Designing a nanobody against a glutamate ligase domain

How does a small binder grip a surface where charged side chains, which are costly to take out of water, lie close to greasy and aromatic ones? That was the problem posed by this glutamate ligase domain-containing protein from Eubacteriales. All the structures and binding effects here were computed, and none was measured.

The target: MPARIEVLRRHPLLLLDGCHNPDGAKMLAATLTRADFEENLVGVLGVLADKDYKDMLVRSGPCFAKIYTVTPNCPRALSAEELQKEARFHTDAEAADSVADAIRKAVDYADENNLAGVVVCGSLYLAAEARPLLLKEAEK

The starting nanobody: QVQLVESGGGLVQAGGSLRLSCAASGSNFRIHRMGWYRQAPGKQRELVAAILRNGSPAYADSVKGRFTLSRDNAKNTVYLQMNSLKPEDTAVYYCNVIARDEYWGQGTQVTVSS

This is the structural model for those sequences.
Amino acid sequence: MPARIEVLRRHPLLLLDGCHNPDGAKMLAATLTRADFEENLVGVLGVLADKDYKDMLVRSGPCFAKIYTVTPNCPRALSAEELQKEARFHTDAEAADSVADAIRKAVDYADENNLAGVVVCGSLYLAAEARPLLLKEAEK
Amino acid sequence: QVQLVESGGGLVQAGGSLRLSCAASGSNFRIHRMGWYRQAPGKQRELVAAILRNGSPAYADSVKGRFTLSRDNAKNTVYLQMNSLKPEDTAVYYCNVIARDEYWGQGTQVTVSS
């Protein structure tokens, strides 16, 4: 299994997924659509430059009302700025300075706009970096 | 499920204008994005312009300021106004729609002569 959906809090949603290819993004989107979350989530996305991140955005983009892009802690990372250039073709998209900054902004945006929650996805490196931050957020 | 009807391509001199249209028909699902890709001979297909359900447009840097994308929500139709055309804009232009799935038009040729 290249990716695994992990729910860290249900209300409001904090969801972590390590998907890093279009098939994983399609499975995530199908799961979120079945749960009636279409365009009702904020995404925190970070990808590696050598992955088909454009097609990942085609598959998962419809789930998000807003995307914050981040640079995963990996030498092969696509920069947050470069990912934002592509993400803006799918929804409102903003590059963030760090994973922590992106999560804080995403949670605040979701709350301010009465959205269902936040999804962090796009690579295993991002998932590993984000997990402790999301667990701390879920304690609140 | 979704059918796409494209029109507006053709031959035009450099500096000229063309207007492409793409009408999406079908029922029972939301259209999240409509837009245009293009593919020149020997090159990869590239995203040119896209417009979301809320009317927010985005453009590739190579066409920004020259191309304008608009949408008629009542007709589920998107229009690409292409001004100040250059020979490098010569390509097959494909309508693209993202809904439950991704849909493509058959393509329309745009040829810009110098």

Residues are numbered sequentially along each chain. Each design was built on the best one so far, the template, and compared with it. Edits always refer to the binder.

1. We began with A50W and L52F in CDR2. A50 grazed target F89, and L52 lay against target H90 and T91. With these edits, the binder may well bind far less avidly. No reliable pose emerged, perhaps because two large rings overfilled the space.

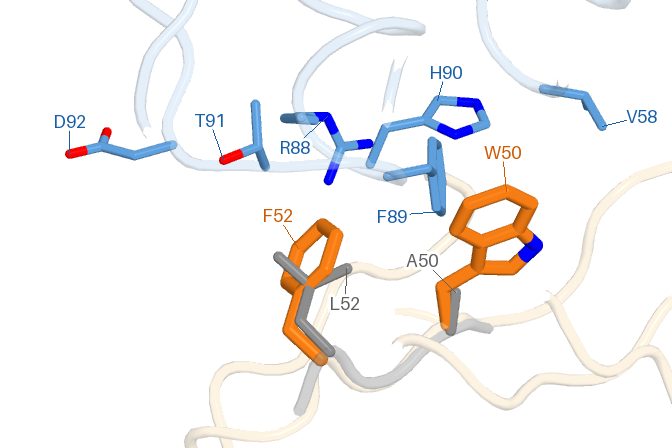
A50W and L52F overlaid on the earlier pose near target F89, H90 and T91, with old side chains gray, new ones orange and target residues blue. Here and below, any dashes link polar atoms that lie close in one sampled model; the discussion ignores those that don't recur across predictions.

2. Next came H32Y and R33F in CDR1. H32 hydrogen-bonded to target E38 and E39 and rested on them and on P62, while R33 brushed target F89 and H90. This variant gave a large predicted loss of affinity. It had no dependable pose, and bulky aromatics may have been poor substitutes for polar groups beside the acids.

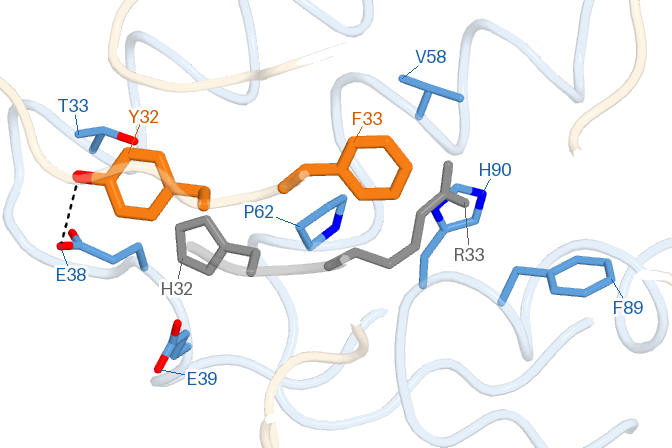
H32Y and R33F near target E38, E39, P62, F89 and H90.

3. L52I and A58P altered two CDR2 residues, the first touching target H90 and T91, the second target F89. Once they were adopted, the target was predicted to be held more tightly. I52 also reached target F89, P58 added target R88, and binder R33 and N54 hydrogen-bonded to the target backbone at F89 and A65, respectively. Broader packing, or a backbone stiffened by proline, could explain the gain. This became the template.

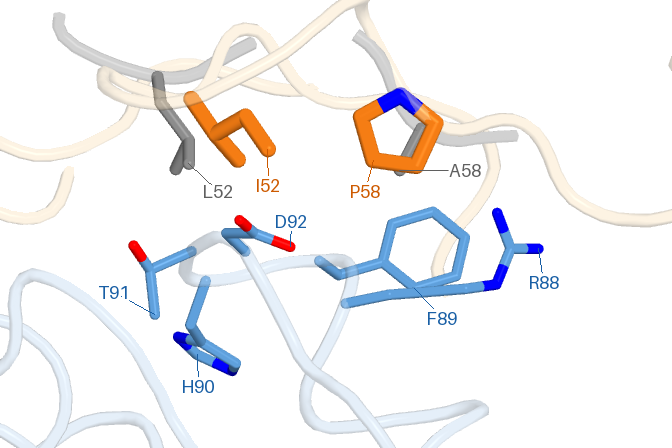
L52I and A58P beside target R88, F89, H90 and T91.

4. R30K in CDR1 and R53S in CDR2 replaced two arginines, both salt-bridged to target E39. The result was a tighter binder than the template, as modelled. K30 kept its bridge, S53 only skimmed target E39, H90 and T91, and binder N54 settled against target D92. Possibly one cation was enough for E39. Both edits were carried forward.

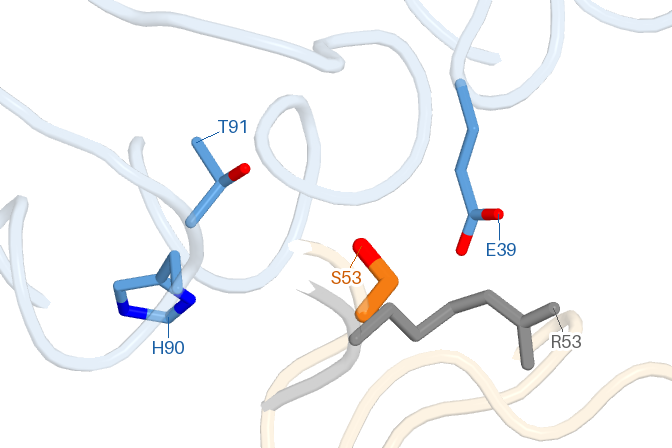
R53S near target E39, H90 and T91.

5. S53K and I98N changed that lightly touching serine and a CDR3 isoleucine resting on target V58. What they produced was weaker predicted binding. K53 lay against target E39 without a salt bridge, N98 exchanged packing for a hydrogen bond to the V58 backbone, and binder N54 left target D92. The lost hydrophobic contact was one plausible cost.

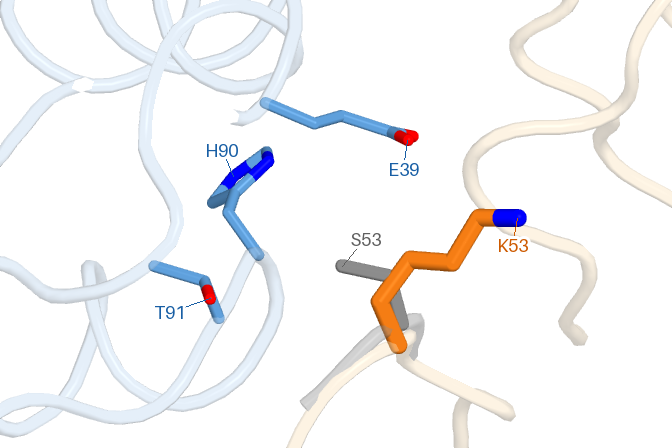
S53K near target E39, H90 and T91.

6. A50Q and A99Y enlarged two alanines, A50 at the edge of target F89 and A99, in CDR3, at the edge of target P62. The computed result was a binder that probably held on far less tightly. No credible pose was found, so a light contact may not have meant spare room.

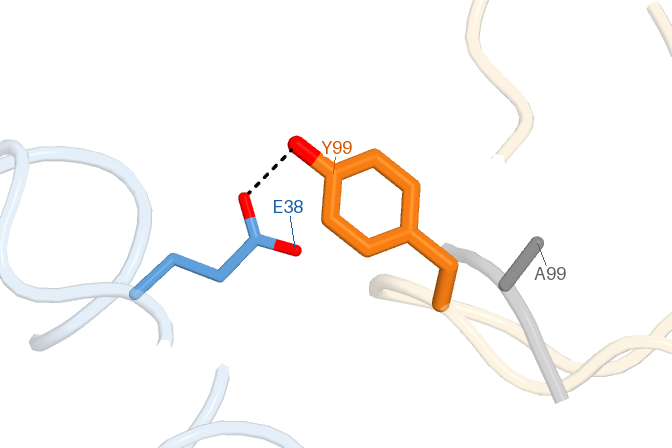
A99Y with target E38.

7. A50T and A99Q revisited the same alanines beside target F89 and P62. With this pair, the binder was expected to bind much less avidly. Again the pose was unresolved, suggesting that at least one position resisted even moderate growth.

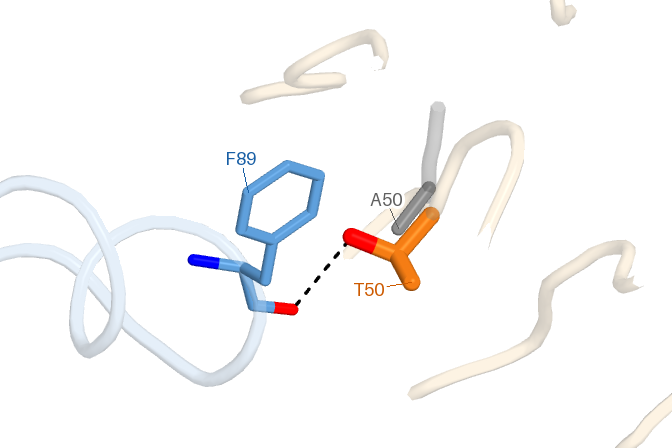
A50T beside target F89.

8. Y59I changed a CDR2 residue whose backbone hydrogen-bonded to target R88, and E102L a CDR3 acid that lay on target V58, close to the like-charged D55. Predicted affinity fell sharply. Removing a repulsion sounds helpful, but no trustworthy pose remained, and the old contacts did not explain why.

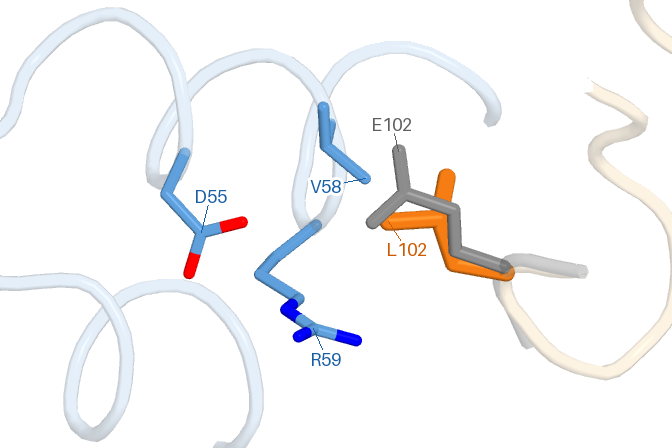
E102L overlaid on the earlier pose, near target D55, V58 and R59.

9. I98F and A99G altered CDR3 neighbours that pressed on target V58 and grazed target P62, respectively. Were they adopted, the target would be held far more weakly, according to the prediction. The binder found no convincing placement. The ring may have been too large, or glycine may have loosened the loop.

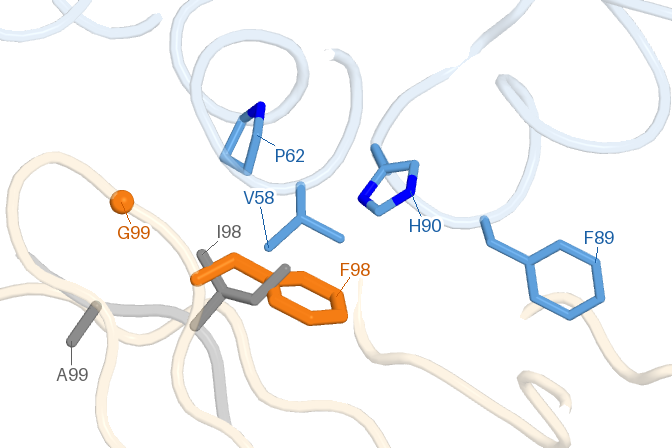
I98F and A99G near target V58 and P62.

10. Then we had I52L and P58S, where I52 covered target F89, H90 and T91 and P58 covered target R88 and F89. The modelled outcome was a far looser binder than the template. L52 lost F89, S58 lost R88, and binder N54 parted from target A65 and D92. Thinner packing around F89 and R88 was a likely contributor.

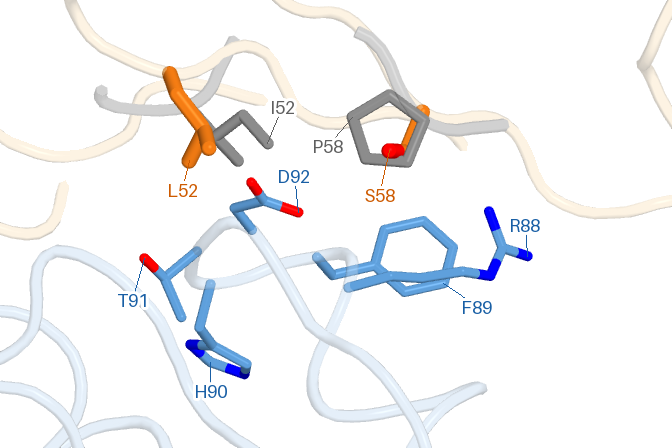
I52L and P58S beside target R88, F89, H90 and T91.

11. F29Y changed a CDR1 residue with no lasting target contact, and P58A removed the proline lying on target R88 and F89. Together they produced essentially unaltered predicted binding. Y29 made no steady contact either, and A58 kept both partners. Binder R33 and I52 lost contacts with target F89, and binder N54 its bond to target A65, at little apparent net cost. The template stayed.

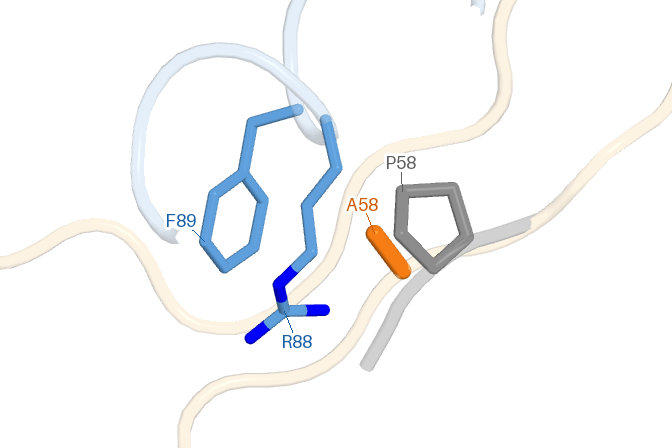
P58A beside target R88 and F89.

12. A50T returned, next to target F89, this time with Y59F at the residue whose backbone bonded to target R88. In the model, these edits left the binder binding much less tightly. No firm pose resulted. Since Y59F removed only a hydroxyl and A50T had appeared in design 7, suspicion leaned toward the threonine.

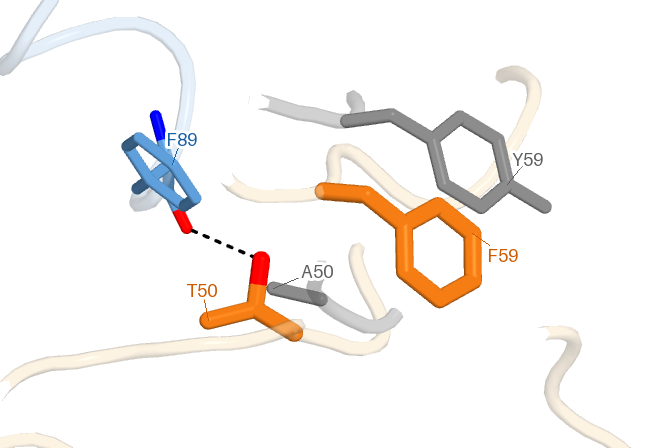
A50T and Y59F with target F89.

13. R33N replaced an arginine hydrogen-bonded to target H90 and the F89 backbone, while A50I enlarged the alanine beside F89. With both, the binder may well bind far less avidly. The pose was again uncertain. Asparagine may have been too short to keep those bonds, or isoleucine too bulky to fit.

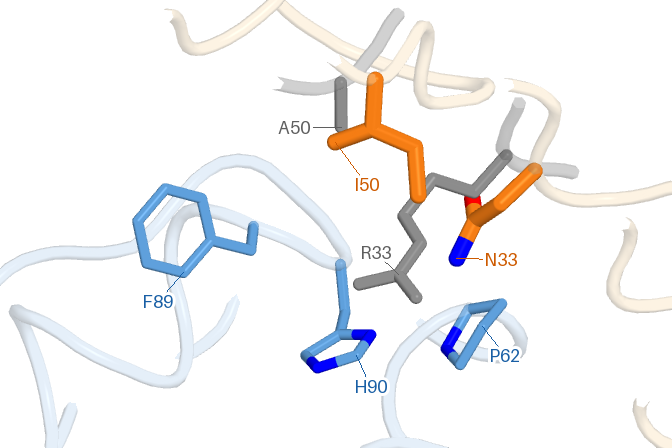
R33N and A50I near target P62, F89 and H90.

14. F29Y, at a position without steady contact, was now paired with I52L, at the residue covering target F89, H90 and T91. This variant gave a predicted affinity gain. L52 kept all three partners, Y29 formed no lasting contact, and binder N54 let go of target A65 and D92. Those contacts did not explain the gain, though comparison with design 10 suggested that leucine fared better with P58 retained or Y29 present. This became the template.

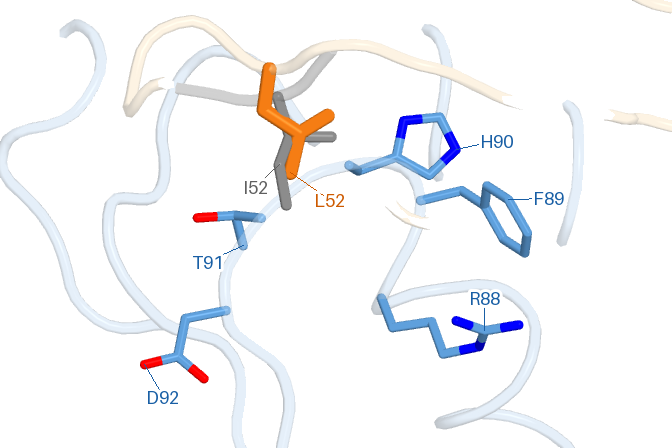
I52L beside target F89, H90 and T91.

15. S56K changed a CDR2 serine with no steady target contact, and I98V shortened the side chain on target V58. With them adopted, the target was predicted to be held far more weakly. K56 found no partner, and V98 only brushed target V58 and P62, although binder R33 gained packing on target H90. Valine may have lacked the necessary reach.

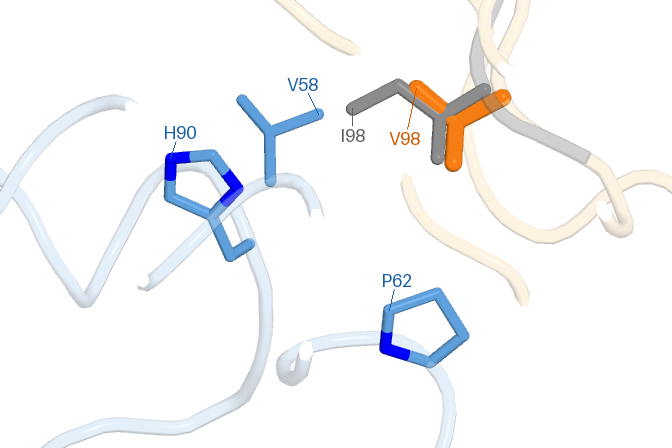
I98V near target V58 and P62.

16. P58A and I98V trimmed the residues lying on target R88 and F89 and on target V58, respectively. The resulting binder was computed to be looser than the template. A58 kept its partners, but V98 shifted to target P62. Binder H32 gained contacts with target G61 and H90 while losing its packing on E38. Since P58A had been tolerated in design 11, losing V58 seemed the likelier cause.

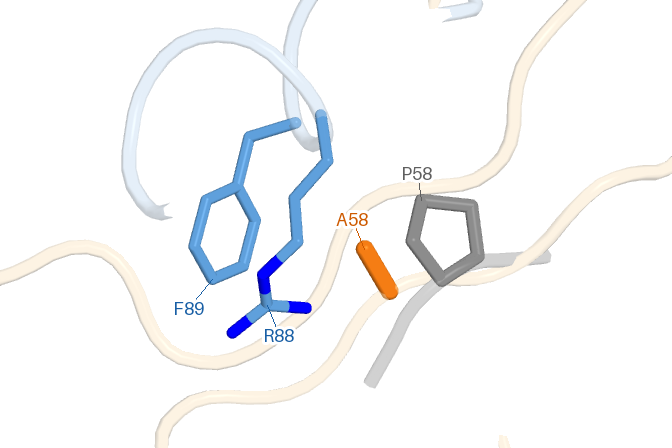
P58A beside target R88 and F89.

The best overall was design 14, carrying F29Y, R30K, R53S and A58P, with L52 restored. It had a confidently modelled interface and was predicted to bind far better than the start.

Its sequence: QVQLVESGGGLVQAGGSLRLSCAASGSNYKIHRMGWYRQAPGKQRELVAAILSNGSPPYADSVKGRFTLSRDNAKNTVYLQMNSLKPEDTAVYYCNVIARDEYWGQGTQVTVSS

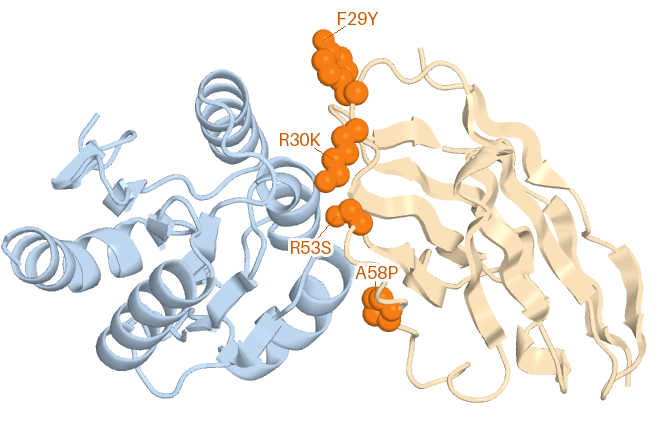
The final complex, with the target pale blue, the binder pale orange and side chains that differ from the start as orange spheres.

So what did this target want? Edits always came in pairs, so the lessons for single positions were inferences. Around target R88 to T91, the predictions favored compact hydrophobic packing from binder L47, L52 and P58, backed by hydrogen bonds from R33 and the Y59 backbone. At target E38 and E39, they favored polar partners: H32 against both acids, with a K30 salt bridge and a small S53 hydrogen-bonding to E39. At target V58, they favored the aliphatic reach of binder I98, with binder D101 bridging to neighbouring target R59.

The predictions disfavored every design that enlarged binder A50 or replaced H32, R33, Y59, I98 or A99. Even the one design that removed binder E102, despite its like charge near target D55, fared much worse. Above all, they argued against adding bulk simply because a contact looked light.